Shaping a nanobody against a Flavobacterium ribosomal protein

The target is a sigma 54 modulation/S30EA-like ribosomal protein from Flavobacterium, possibly a single domain of it. The site is a largely helical face rich in lysines, bordered by strands and loops. Every structure and binding effect described here is computed, not measured.

Target sequence: MQIQYNISNIGEEDQRIVERLDDLFNSNLSRFTEKITRLEVHLSDENSHKEGQNDKRCMLEARIAGVSPIAVTSQASSFDEASKIASGKLKNKLDTIFDKLKN

Starting nanobody: QVQLVESGGGLVQAGGSLRLSCTASGRTSSIWDMAWFRQAPGKEREFLATVGWSSGSPYYMDSVKGRFTISRDKGKNTVYLQMDSLKPEDTAVYYCTAEDIDNPEDDYWGQGTQVTVSS

In silico complex, binder last:
Amino acid sequence: MQIQYNISNIGEEDQRIVERLDDLFNSNLSRFTEKITRLEVHLSDENSHKEGQNDKRCMLEARIAGVSPIAVTSQASSFDEASKIASGKLKNKLDTIFDKLKN
Amino acid sequence: QVQLVESGGGLVQAGGSLRLSCTASGRTSSIWDMAWFRQAPGKEREFLATVGWSSGSPYYMDSVKGRFTISRDKGKNTVYLQMDSLKPEDTAVYYCTAEDIDNPEDDYWGQGTQVTVSS
Repeated sequence: MQIQYNISNIGEEDQRIVERLDDLFNSNLSRFTEKITRLEVHLSDENSHKEGQNDKRCMLEARIAGVSPIAVTSQASSFDEASKIASGKLKNKLDTIFDKLKN
Repeated sequence: QVQLVESGGGLVQAGGSLRLSCTASGRTSSIWDMAWFRQAPGKEREFLATVGWSSGSPYYMDSVKGRFTISRDKGKNTVYLQMDSLKPEDTAVYYCTAEDIDNPEDDYWGQGTQVTVSS
């Protein structure tokens, strides 16, 4: 599984964040690593209500051979939290899609 | 159209337990994920846990891991939140959410159930 990062409006582009997210996505999506050819990760700082603490957005888009791209989004107070939520959502969506296909 | 109804909220003493239920009705066959959030007065909405509808696999935020347990019963179209070792800080309105596989940008939300933890 290839993981591609697109990061915008992040004040500090920390190589450690990519390493943490690599570990997160490979762990949480481990059941699908042979099916996902590419996981696109989009991180952005949403500036709605500057005083709000849920302004970090993560969007995941999974590319699977023979299947339309599958996307999920989340927002939270940090990119780590947003990415954790999004990875859980993507896992749940993939479980549902592949369960319907096998029936 | 999916309707979500929470129940099981109420007043409990610190250290106590509550079990919240959320039953989905309507067009439920396309639900792929159900989750619990909470919101205390004057605070932002907080994500707590989610469970995959097909797999039953849970995911928890660190703030509730070990104290709260999310589960689901597909036959009853119901998700549960077992809350143990409750603290006054857990006082909030608890919301159930569901995501439709065909509508990934919007969640269905219940009206919420109040949980009050007294010291």

Numbering runs sequentially along each chain, not by an antibody scheme. All swaps are in the binder, and each round is compared with the template, the best design so far.

The first round swaps aspartate 33 to valine in CDR1 and serine 54 to tyrosine in CDR2, a pair predicted to be unfavorable for binding. Asp33 hydrogen-bonds to the target's Asn92, which a valine side chain cannot do, while Ser54 only grazes the target's Asp95, Thr96 and Asp99. The variant has no reliable pose, so the cause is uncertain.

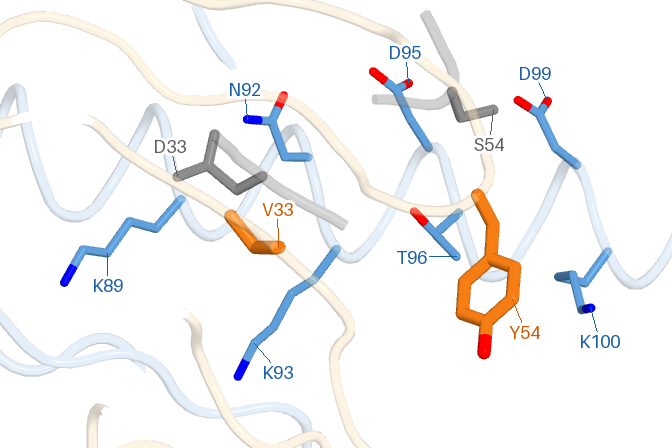
Aspartate 33 to valine and serine 54 to tyrosine near the target's Asn92, Asp95 and Thr96, with old side chains gray, new ones orange and target residues blue. Dashes in these pictures mark polar contacts in a single prediction; a bond that most other predictions lack is treated as absent in the text.

With tryptophan 32 to lysine and serine 54 to asparagine, predicted affinity decreases. Trp32, in CDR1, lies against the target's Val72, Lys89, Asn92, Lys93 and Thr96. No dependable complex emerges, perhaps because lysine removes a broad ring and brings positive charge to a lysine-rich patch.

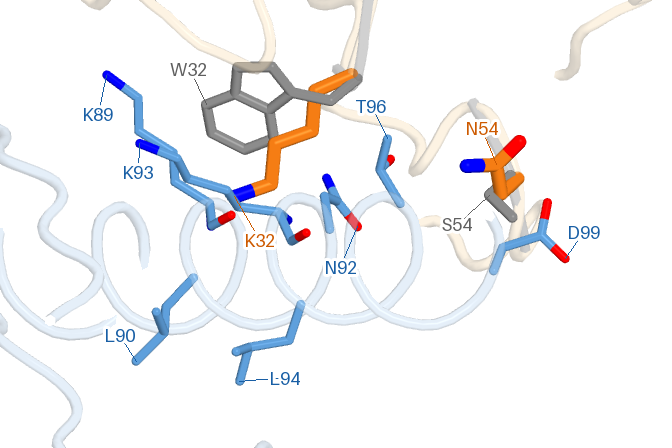
Tryptophan 32 to lysine and serine 54 to asparagine, laid onto the template's pose near the target's Lys89, Lys93 and Thr96.

Next come serine 30 to aspartate and serine 54 to arginine, and the predicted outcome is a loss of affinity. Ser30, in CDR1, just reaches the target's Lys100. Both new charges look complementary to nearby target residues, yet the binder is not placed with confidence, and the old contacts do not explain why.

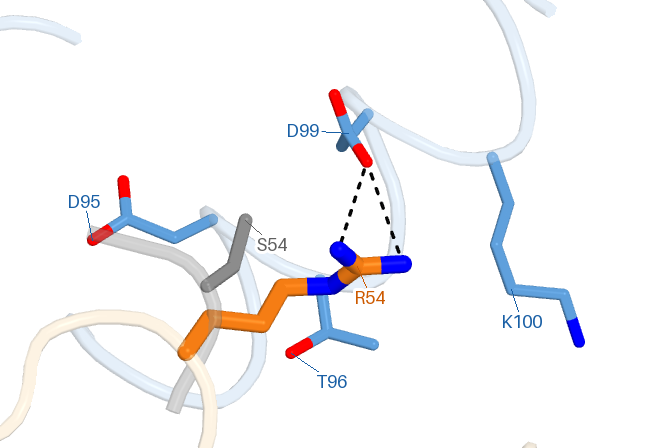
Serine 54 to arginine near the target's Asp95, Thr96 and Asp99.

Swapping tryptophan 32 to arginine and glycine 52 to serine is expected to hinder binding. Arginine would face the target's Lys89 and Lys93, while serine adds a side chain where CDR2 brushes the target's Asn92. Repulsion or crowding could account for the uncertain pose.

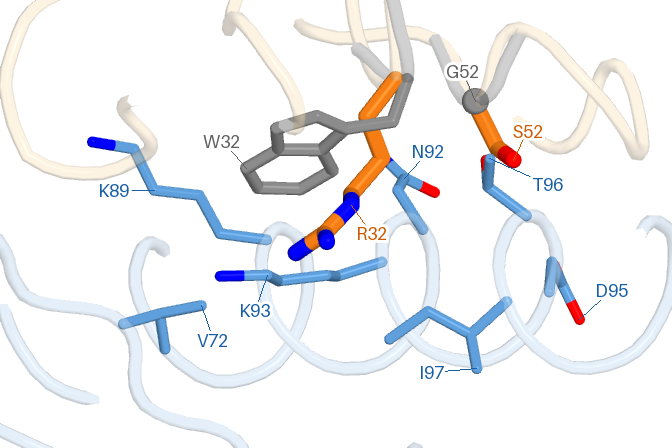
Tryptophan 32 to arginine and glycine 52 to serine, laid onto the template's pose near the target's Lys89, Asn92 and Lys93.

For glycine 52 to leucine with serine 57 to glutamate, the computed consequence is weaker complex formation. Ser57, also in CDR2, lightly touches the target's Lys91 and Asn92. No trustworthy pose results; leucine may lack room, or glutamate may sit too near the target's Asp95.

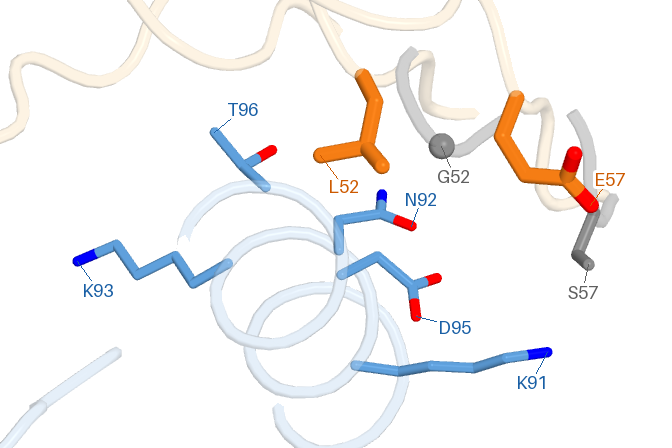
Glycine 52 to leucine and serine 57 to glutamate near the target's Lys91, Asn92 and Asp95.

Tryptophan 32 to glutamate with tyrosine 59 to phenylalanine is predicted to be unfavorable. Tyr59, in CDR2, rests on the target's Lys84, and phenylalanine drops only its hydroxyl. The complex is again unresolved, hinting that even a charge complementary to the target's lysines may not replace the ring at position 32.

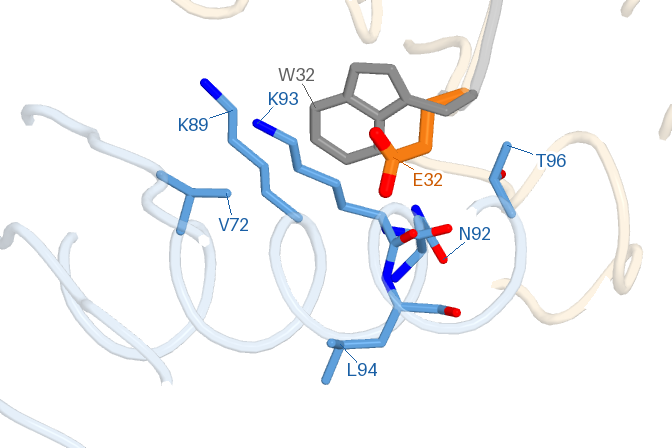
Tryptophan 32 to glutamate, laid onto the template's pose near the target's Lys89 and Lys93.

After serine 30 to aspartate and glycine 52 to threonine, modelled affinity decreases. Neither original residue makes much contact, and the variant lacks a credible pose. Branched threonine may crowd the target's Asn92, though the aspartate could equally be responsible.

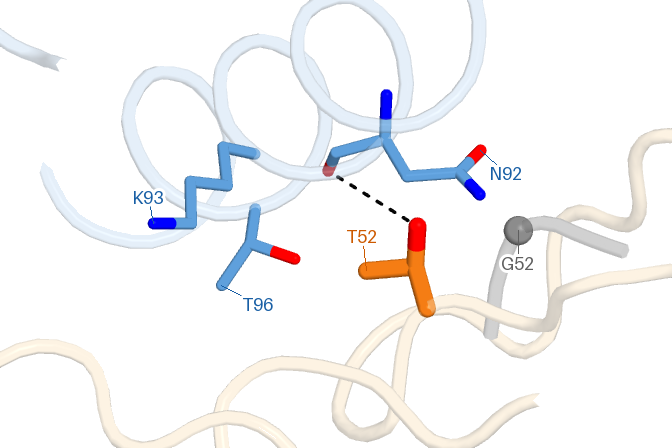
Glycine 52 to threonine near the target's Asn92 and Thr96.

The following round swaps tryptophan 32 to tyrosine and serine 57 to arginine, and the predicted outcome is a gain of affinity. Tyrosine keeps a ring against the target's Asn92, Lys93 and Thr96, while giving up Val72 and Lys89. The binder's Arg57 forms a salt bridge with the target's Asp95 and lies against its Arg31 despite their like charges. The bridge plausibly contributes, but neither swap is tested alone. Both enter the template.

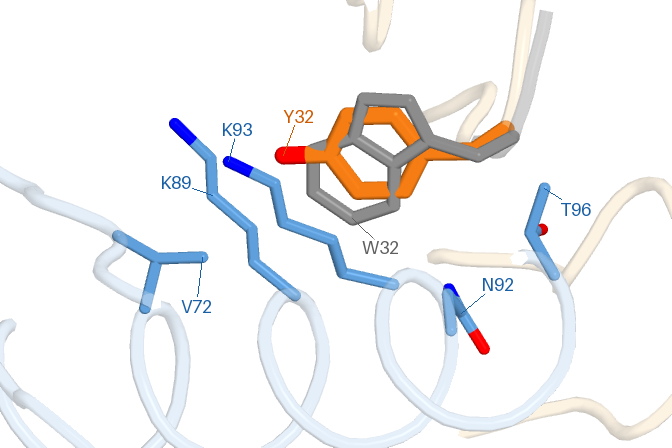
Tryptophan 32 to tyrosine near the target's Asn92, Lys93 and Thr96.

Tyrosine 32 to proline with serine 55 to aspartate is expected to hinder binding severely. Proline removes the aromatic ring and constrains the backbone. Ser55, in CDR2, hydrogen-bonds to the target's Asp95, which another carboxylate would probably repel. No convincing pose remains.

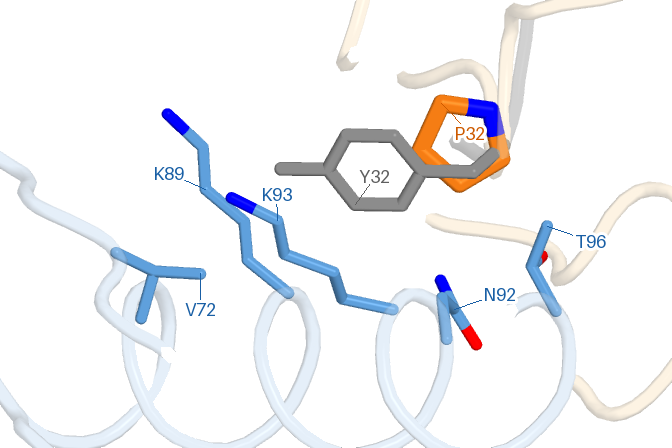
Tyrosine 32 to proline, laid onto the template's pose near the target's Asn92, Lys93 and Thr96.

The computed consequence of serine 54 to glycine alone is a large loss in complex formation. In this template Ser54 sits against the target's Thr96. Glycine removes that contact and may loosen the loop, and the binder's placement becomes unreliable.

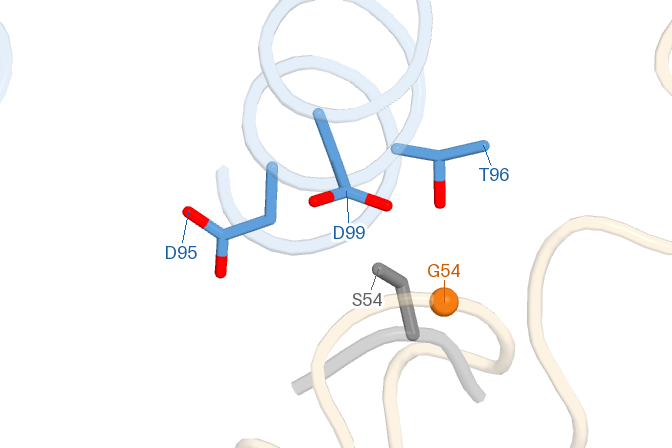
Serine 54 to glycine near the target's Asp95, Thr96 and Asp99.

Tyrosine 32 to threonine with glutamate 99 to glutamine, in CDR3, is predicted to be strongly unfavorable. Threonine still meets the target's Lys93 and Thr96 but misses Asn92. Glutamine trades a salt bridge with the target's Lys89 for a hydrogen bond to its backbone, and also touches Lys93. The pose shifts, and the binder's Ser55, Arg57 and Met61 lose packing against the target's Asp95, Arg31 and Lys84, respectively. Either the ring or the charge may have been holding it in place.

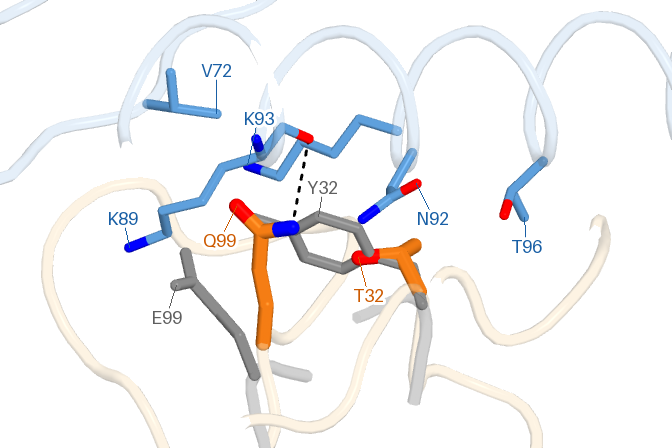
Tyrosine 32 to threonine and glutamate 99 to glutamine near the target's Lys89, Asn92 and Lys93.

With arginine 57 to tryptophan and isoleucine 101 to tyrosine, predicted affinity decreases sharply. Tryptophan merely skims the target's Lys91 and Asn92. In CDR3, tyrosine keeps isoleucine's contacts with the target's Lys93, Thr96 and Ile97, adding Lys100 and a hydrogen bond to the Ile97 backbone. Losing the salt bridge to the target's Asp95 seems to outweigh these additions.

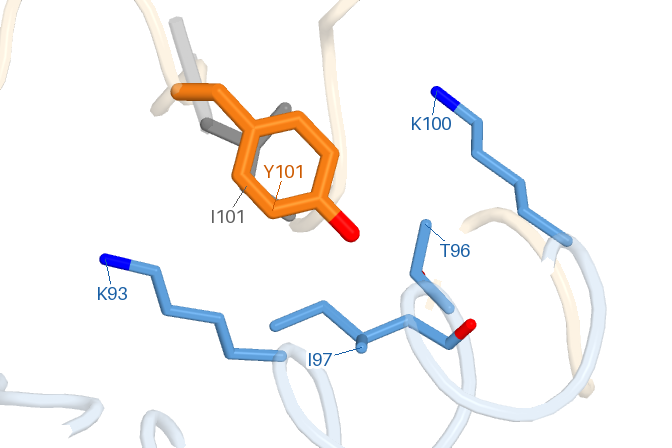
Isoleucine 101 to tyrosine near the target's Lys93, Ile97 and Lys100.

For tyrosine 59 to alanine, the predicted outcome is a large loss of affinity. A methyl group is unlikely to span the gap to the target's Lys84, and no firm pose is found. This lone swap suggests that the tyrosine side chain is an important support.

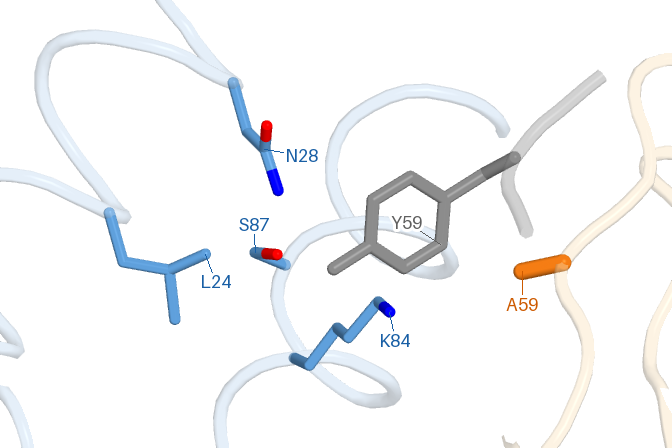
Tyrosine 59 to alanine near the target's Asn28 and Lys84.

Glycine 52 to arginine with tyrosine 59 to valine is expected to hinder binding greatly. The backbone of Gly52 hydrogen-bonds to the target's Asn92 in this template, a close approach that a long side chain could obstruct. Valine also removes the ring at position 59, and the binding mode is left undefined.

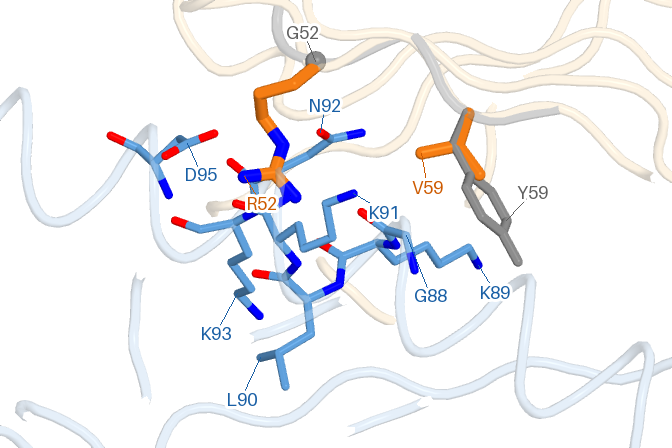
Glycine 52 to arginine and tyrosine 59 to valine, laid onto the template's pose near the target's Gly88, Lys91 and Asn92.

For aspartate 33 to alanine with glutamate 99 to aspartate, the computed consequence is a gain in complex formation. Alanine gives up the hydrogen bond to the target's Asn92 but nestles against it, and the binder's Thr50 now bonds to it instead. The shorter acid keeps the salt bridge to the target's Lys89. The binder's Tyr59 leaves the target's Lys84 to rest on Gly88 and hydrogen-bond to Asn28, while its Arg45 loses a backbone bond to the target's Asn54. Smaller side chains may let the surfaces settle together. Both swaps join the template.

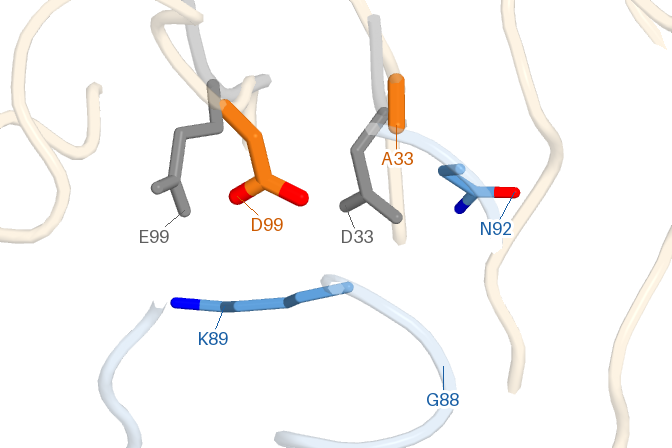
Aspartate 33 to alanine and glutamate 99 to aspartate near the target's Gly88, Lys89 and Asn92.

Proline 104 to leucine, in CDR3, is predicted to be favorable. The backbone hydrogen bond to the target's Thr73 persists, and leucine now covers the target's Ala71, Val72 and Thr73. Burying this fairly nonpolar stretch of strand is the likely benefit, and the swap is kept.

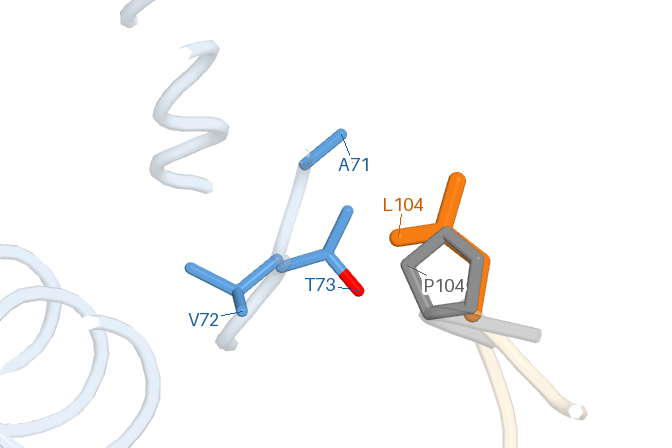
Proline 104 to leucine near the target's Ala71, Val72 and Thr73.

The best design carries Tyr32, Ala33, Arg57, Asp99 and Leu104. It is predicted to bind far better than the start, with moderate confidence in its interface.

Final nanobody: QVQLVESGGGLVQAGGSLRLSCTASGRTSSIYAMAWFRQAPGKEREFLATVGWSSGRPYYMDSVKGRFTISRDKGKNTVYLQMDSLKPEDTAVYYCTADDIDNLEDDYWGQGTQVTVSS

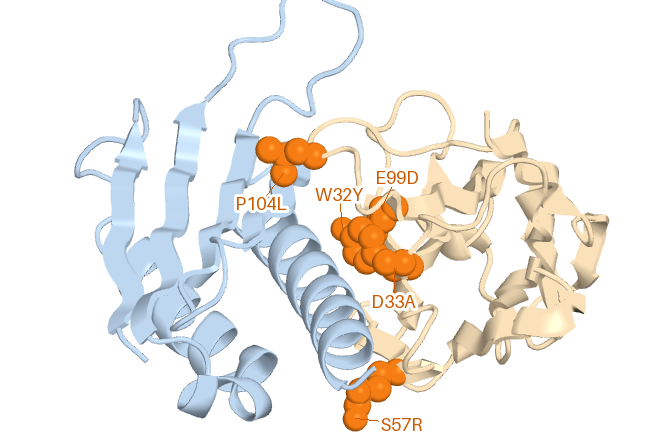
The final complex, with the target pale blue, the binder pale orange and side chains that differ from the start as orange spheres.

Against this target, the predictions favor an aromatic ring at binder position 32 over the target's Asn92, Lys93 and Thr96, with small residues at 33 and 52 beside Asn92. They favor Ser55 and Arg57 facing the target's Asp95, Ser54 near its Thr96 and Asp99, and Tyr59 reaching its Asn28 and Gly88. In CDR3 they favor leucine at 104 on the target's strand and acidic residues near its Lys89, although in the final model the binder's Asp107 makes that salt bridge while its Asp99 supplies packing.

The predictions argue against trimming binder positions 54 or 59, each costly on its own. Evidence from paired swaps, which is less certain, also discourages nonaromatic residues at 32, any side chain at 52, bulk at 54, acids facing the target's Asp95, and removing the charge at binder positions 57 or 99.